The target is a toxin from an unclassified Sphingobium.

Target sequence: MRQIVLRPQAQDDIDKIWDYSAEQWDMDQADAYVGDIRAAIRFIATSPFIGTDCAHLARGLRKLNSGSHAIFYLHGNERIDIVRILHQRADHLNYLE

Starting nanobody, numbered sequentially along the chain: EVQLQASGGGLVQAGGSLRLSCAASGRTLNSAIVAWFRQAPGKEREFVTAINVFLEETSYTDSVKGRFTISRDNAKNTVYLEMNSLKPEDTAVYYCATGRYKGGLDPLRPEDYDYWGQGTQVTVSS

A model of the two together, with the target as the first chain:
């Protein structure tokens, strides 16, 4: 299993997702939703090619959906970089470099 | 902005147990790294343990492995340090700190943490 690295913007994305979910539902449901995102990220670390190729947005970029969000990541030999975690309906080009 | 409040220190005999708490206010600790450091008189502040809150991954300095356990409770926005089988060399002021994992950074370095609680004294008598 590759080492998981959360970039600072992805950390902010997780915090915002939890806050929004807790506000819309409750803390237990927010924990469960964020827990699903955690599980998806761990799956990426085991099987990095599971996501969809997003080279049109940035070289080497892939994404995997979890719930209403897309997890954008890069992978290397021993490391997975989680770049952003964005809502599926957002214009992802505007949030990626 | 985050404020941290460490508590739970005290005087205990060797072999005893204490539970430290690090309560956060101002924002929820969902993606942070939370660490405990300790400082004995005349010594540098040293790493004890950390938890990556989102990944649920923990690390411990070798001298506390098997005796100390770090955990968190999202409902209370609090991180705990359970200290068992305490030894006189565990005597120190214990500080909790939080920061973001910055990729390639060593969670053991105090300078990587943005917010620090005031310390709580742990004294272990022989």

All structures and binding effects here are predicted by computation, and none has been measured.

The first mutant carries R100S in CDR3, where the nanobody's Arg100 forms a salt bridge with the target's Asp12. It is predicted to bind more weakly than the starting design, which remains the baseline. Serine only grazes the target's Gln11, and is probably too short, as well as uncharged, to replace the ion pair.

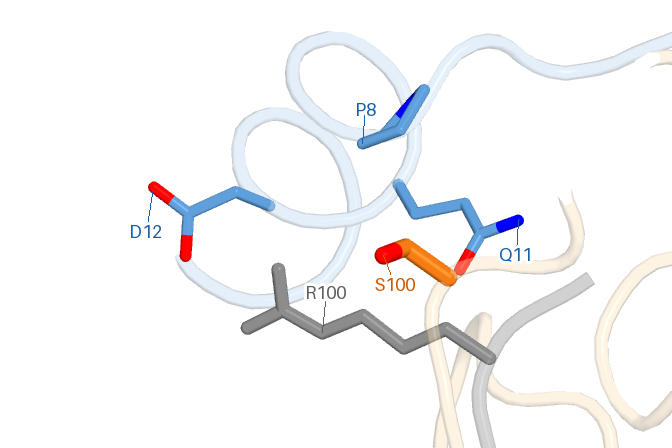
R100S near the target's Pro8, Gln11 and Asp12, with the old side chain gray, the new one orange and target residues blue. These views use one predicted model apiece and draw its polar contacts as dashes; some don't hold up in repeat predictions, and the text doesn't count them.

Next, N30Q in CDR1 is paired with L55I in CDR2. Asn30 rests against the target's Trp18, while Leu55 touches its Ile4 and makes a backbone hydrogen bond to its Arg42. The predicted effect is strongly negative, and the pair is dropped. No reliable bound arrangement emerges, so it is unclear whether the longer amide or the shifted branch point is responsible.

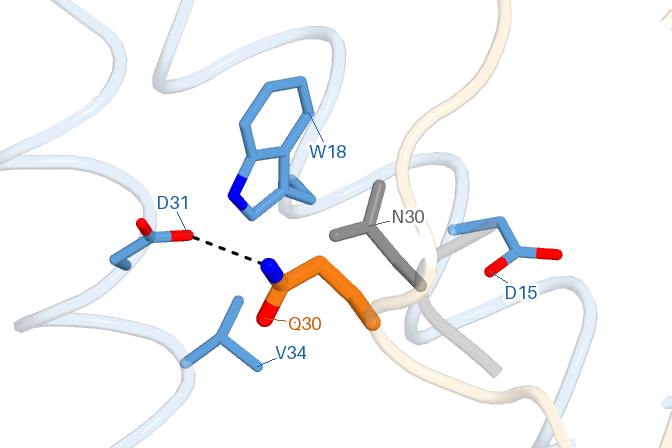
N30Q with the target's Asp15, Trp18, Asp31 and Val34.

Another mutant combines S31I and F54H. Ser31 in CDR1 hydrogen-bonds to the target's Asp15 and Gln11 backbone and touches Ile14. Phe54 in CDR2 sits among the target's Leu6, Ile14, Val34, Ile37, Arg38 and Ile41. These substitutions are expected to hurt badly and are not kept. The complex cannot be modelled with confidence. Losing a hydrogen-bonding hydroxyl could explain this, as could putting a polar ring in a largely hydrophobic pocket.

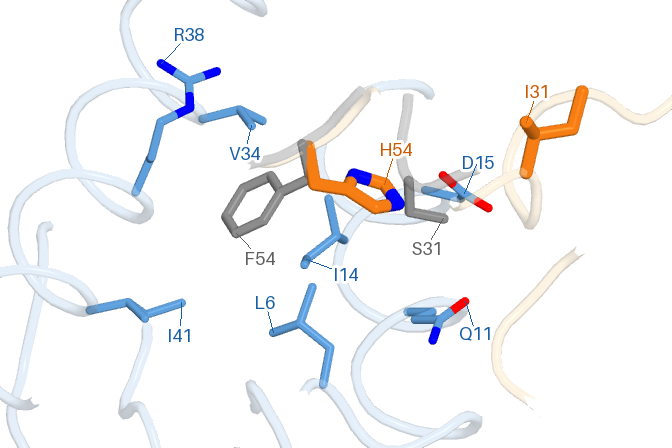
S31I and F54H overlaid on the baseline's pose, near the target's Leu6, Gln11, Ile14, Asp15, Val34, Arg38 and Ile41.

S31N alone exchanges the serine that bonds to the target's Gln11 and Asp15 for an amide. This mutant is predicted to bind much more weakly, so serine stays. Its placement on the target is uncertain. Asparagine can form hydrogen bonds, but perhaps not with the geometry of a short hydroxyl side chain.

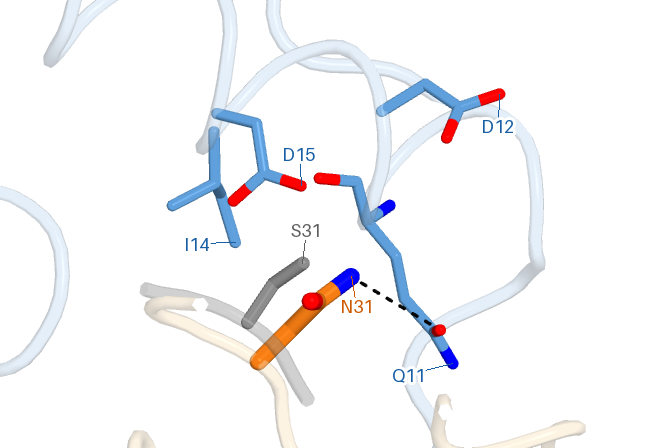
S31N with the target's Gln11, Asp12, Ile14 and Asp15.

S31E puts a carboxylate at the same position, next to the target's Asp15. The predicted effect is strongly negative, and the baseline stands. Again there is no dependable model of the complex. Glutamate cannot normally donate a side-chain hydrogen bond, and the target's Asp12 and Asp15 may repel it.

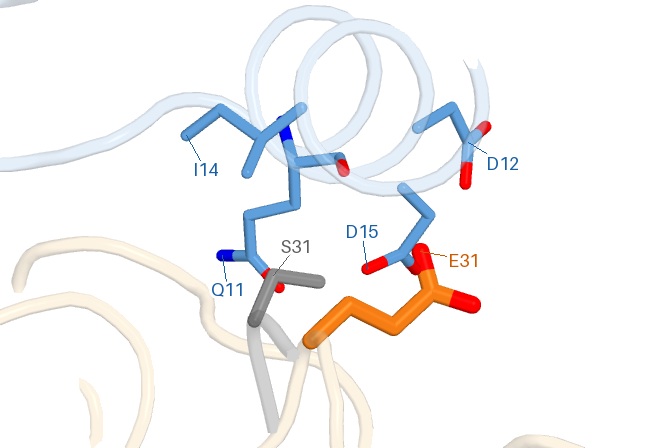
S31E overlaid on the baseline's pose, beside the target's Gln11, Asp12, Ile14 and Asp15.

N30R, S31T and L108R arrive together. Asn30 touches the target's Trp18, Ser31 bonds to its Gln11 and Asp15, and Leu108 in CDR3 has no lasting target contact. The mutant is predicted to bind more tightly and becomes the baseline. Arg30 still meets Trp18, and Arg108 remains unengaged. Thr31 keeps a hydrogen bond to Asp15 and lies against Gln11 and Ile14, suggesting that the site accepts an extra methyl group when the hydroxyl stays. Some contacts fade, including that of the binder's Thr28 with Trp18, so the interface does not clearly explain the gain, and no single substitution can be credited.

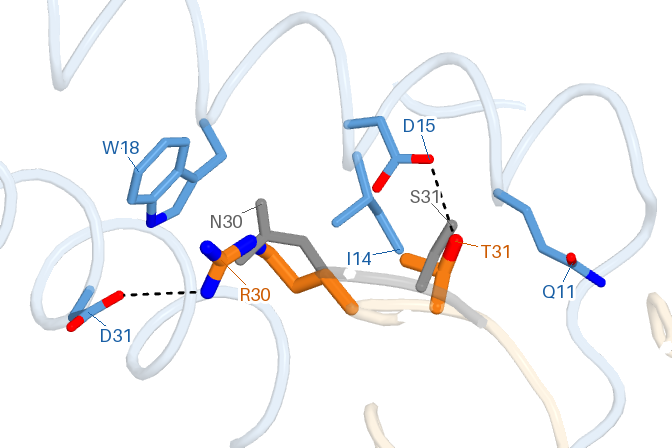
N30R and S31T with the target's Gln11, Ile14, Asp15, Trp18 and Asp31.

T28S and T31Y both alter CDR1. Thr28 now leans on the target's Asp15, to which Thr31 is hydrogen-bonded. The pair is expected to hurt and is set aside. Ser28 has no persistent contact, while Tyr31 reaches the target's Ile14, Trp18 and Val34 and bonds to its Asp31. These new contacts apparently do not make up for what the two threonines provided at Asp15.

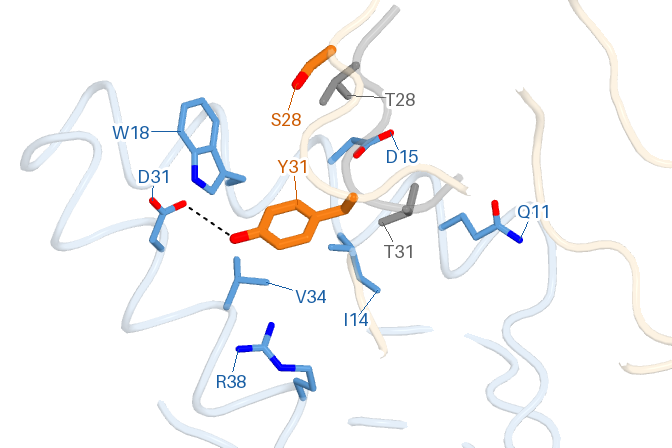
T28S and T31Y among the target's Gln11, Ile14, Asp15, Trp18, Asp31, Val34 and Arg38.

L55V and Y101T shorten two side chains. Leu55 contacts the target's Ile4 and Arg42, and Tyr101 in CDR3 covers its Val5 and hydrogen-bonds to Gln3. Binding is predicted to be weaker, leaving the baseline unchanged. Val55 preserves leucine's contacts, but Thr101 merely brushes the target's Pro8, and the binder's Glu56 loses its salt bridge to the target's Arg38. The missing aromatic ring is a plausible cause, although a disturbance of CDR2 may also contribute.

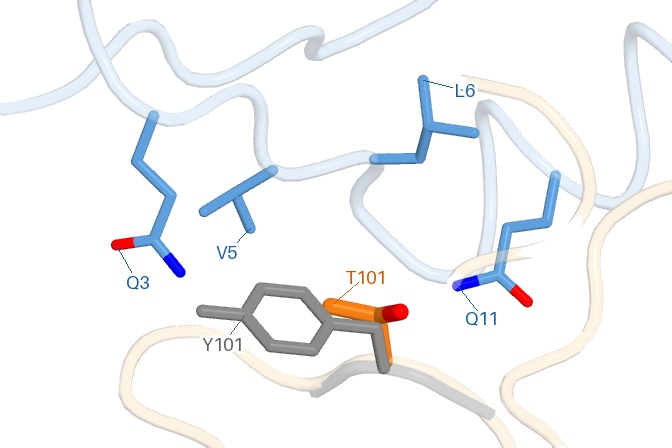
Y101T with the target's Gln3, Val5, Leu6 and Gln11.

R30I replaces the arginine lying against the target's Trp18 with a branched hydrocarbon. For this mutant the predicted effect is positive, and it takes over as the baseline. Ile30 contacts the target's Ile14 and Val34 as well as Trp18, and its backbone bonds to Asp15. Nearby, the binder's Arg27 gains a salt bridge to the target's Asp19, and Leu29 settles against Asp15. A compact nonpolar side chain probably suits this hydrophobic patch and helps seat the whole loop.

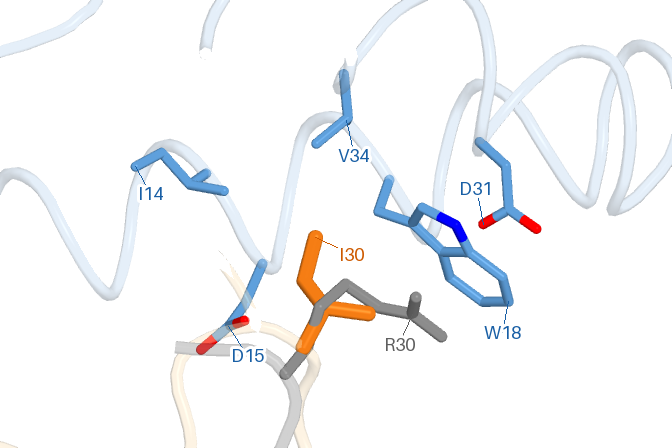
R30I with the target's Ile14, Asp15, Trp18, Asp31 and Val34.

T31H, F54L and Y101S touch all three CDRs. Thr31 bonds to the target's Asp15, Phe54 fills the pocket around its Ile37 and Ile41, and the backbone of Tyr101 bonds to its Gln11. The combination is expected to hurt greatly and is discarded. No convincing complex is obtained. Removing a small hydroxyl side chain and two aromatic rings could disrupt several anchors, but their shares cannot be separated.

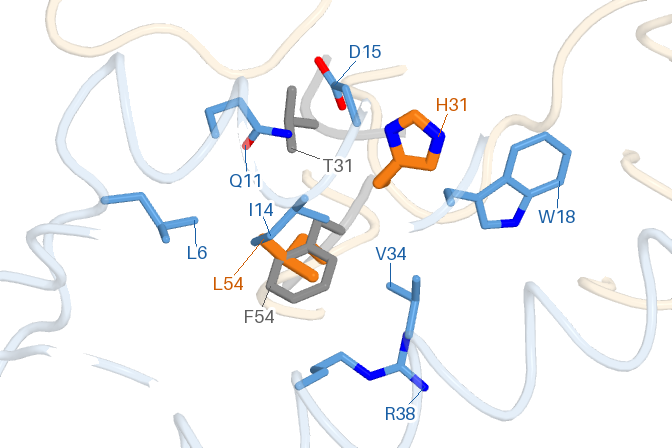
T31H and F54L near the target's Leu6, Gln11, Ile14, Asp15, Trp18, Val34 and Arg38.

T31N is then joined by I33V, also in CDR1. Thr31 nestles against the target's Gln11, Ile14 and Asp15, whereas Ile33 has no regular partner on the target. Much weaker binding is predicted, and neither substitution is retained. Val33 also makes no steady contact. Asn31 bonds to the Gln11 backbone but lets go of Ile14 and Asp15, while the binder's Arg27, Leu29 and Ile30 each lose a contact, suggesting that the loop shifts.

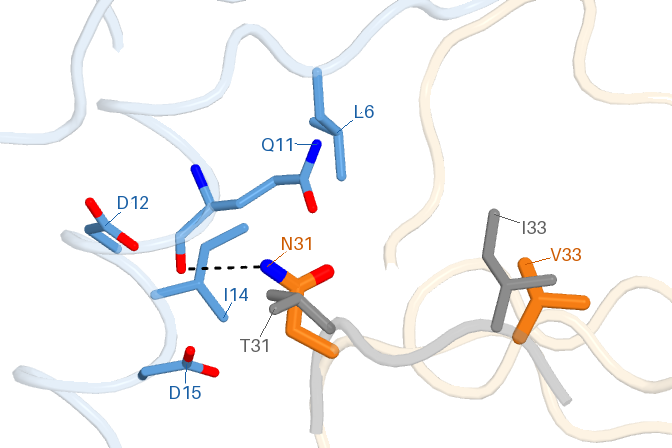
T31N and I33V with the target's Leu6, Gln11, Asp12, Ile14 and Asp15.

T31N by itself changes only the threonine bonded to the target's Asp15. The predicted effect is strongly negative, so Thr31 stays. Asn31 again holds only Gln11, and the same neighboring contacts disappear, so I33V is not needed for the damage. As with S31N, an amide seems a poor stand-in for the hydroxyl.

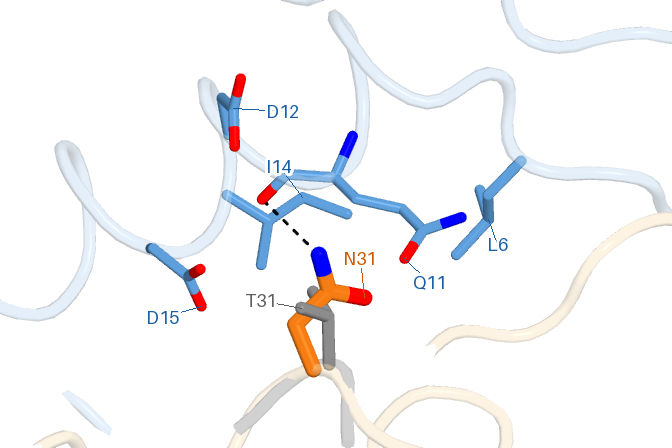
T31N beside the target's Leu6, Gln11, Asp12, Ile14 and Asp15.

The next mutant couples T31N with K102M. Thr31 grips the target's Asp15, and Lys102 in CDR3 has no stable target contact. This pair is predicted to bind far more weakly and is not adopted. Met102 only skims the target's Val5, Leu6 and Gln11. The binder's Arg27 switches from Asp19 to Asp15, but Asn31 still misses Asp15. Since T31N is so costly alone, the result says little about methionine.

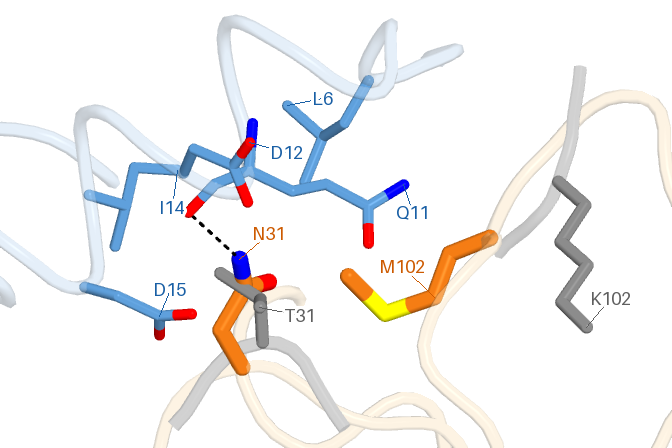
T31N and K102M with the target's Leu6, Gln11, Asp12, Ile14 and Asp15.

K102M now accompanies G103W in CDR3. Lys102 is unengaged, and Gly103 makes only glancing contact with the target's Pro8. The substitutions are expected to help, and both enter the baseline. Met102 lies along the target's Val5 and Leu6 and makes a backbone hydrogen bond to Gln11, while Trp103 covers Val5, Arg7 and Pro8. The backbones of the binder's Thr31 and Arg100 also bond to Gln11, although CDR1 gives up some contacts, including that of Ile30 with Ile14. Burying the target's N-terminal strand and adjoining turn under large hydrophobic side chains probably explains the gain, which belongs to the pair.

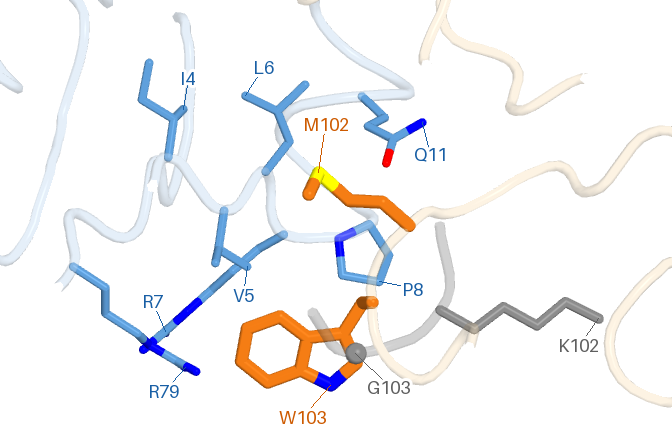
K102M and G103W with the target's Ile4, Val5, Leu6, Arg7, Pro8, Gln11 and Arg79.

I30T, L55I and Y101I follow as one mutant. Ile30 touches the target's Trp18, and Leu55 meets its Ile4, Leu6 and Arg42. Tyr101 now lies against the target's Pro8, Gln11 and Asp12, hydrogen-bonding to Asp12. The predicted effect is strongly negative, and the baseline holds. The binding mode is unresolved. Added polarity at position 30, a reshaped side chain at 55 or the loss of tyrosine's ring and hydroxyl could each be responsible.

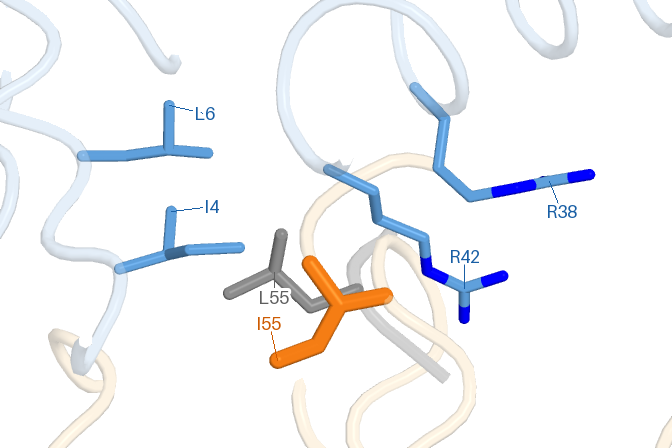
L55I with the target's Ile4, Leu6, Arg38 and Arg42.

I30S places a small polar residue where isoleucine meets the target's Trp18. It is predicted to bind much more weakly, so isoleucine is kept. Ser30 still touches Trp18 and gains a hydrogen bond to the target's Asp31. However, the binder's Thr31 and Arg100 lose contacts with Gln11, and Phe54 loses touch with Ile37. Isoleucine's nonpolar bulk may help position the surrounding residues in a way the new hydrogen bond cannot.

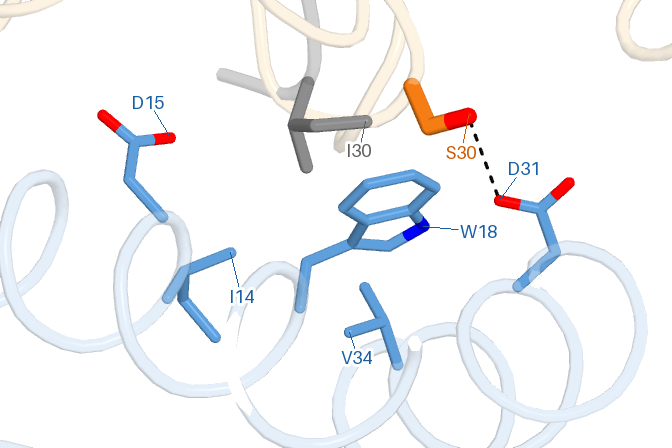
I30S with the target's Ile14, Asp15, Trp18, Asp31 and Val34.

The best design overall differs from the start by N30I, S31T, K102M, G103W and L108R. It is predicted to bind much more tightly, with a confidently modelled interface.

Its sequence: EVQLQASGGGLVQAGGSLRLSCAASGRTLITAIVAWFRQAPGKEREFVTAINVFLEETSYTDSVKGRFTISRDNAKNTVYLEMNSLKPEDTAVYYCATGRYMWGLDPRRPEDYDYWGQGTQVTVSS

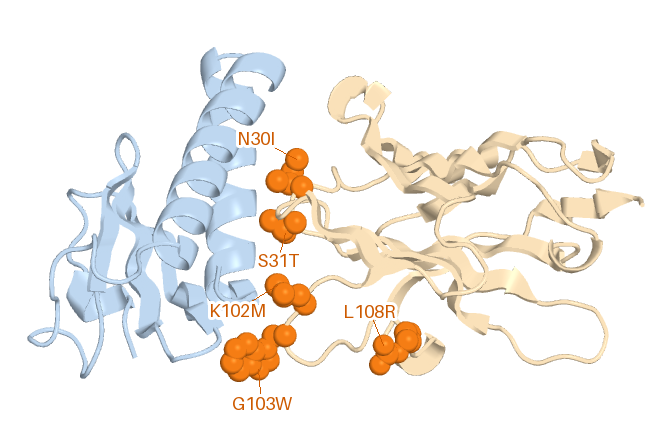
The whole final complex, with the target pale blue, the nanobody pale orange and side chains that differ from the start as orange spheres.

The predictions favor a binder that combines hydrophobic coverage with well-placed polar contacts. In CDR1, they favor isoleucine at position 30 against the target's Trp18, and a small hydroxyl side chain at 31, threonine in the best design, bonded to the target's Gln11 and Asp15. In CDR2, Phe54 fills the pocket between the target's Leu6, Ile14, Val34, Ile37 and Ile41, with Leu55 on Ile4 and Leu6, although replacements at 54 and 55 appear only in combinations. In CDR3, Tyr101 and the Met102–Trp103 pair provide large side chains that cover the target from Val5 to Asp12. Complementary charges complete the modelled interface: the binder's Arg100 pairs with Asp12 and Asp15, Arg27 with Asp15, and Glu56 with Arg38 and Arg42. Arg108 has no demonstrated role.

The predictions argue against asparagine or glutamate at position 31 and against serine at 30 or 100. Less directly, they discourage bulky residues at 31, isoleucine at 55 and giving up the aromatic side chains at 54 and 101.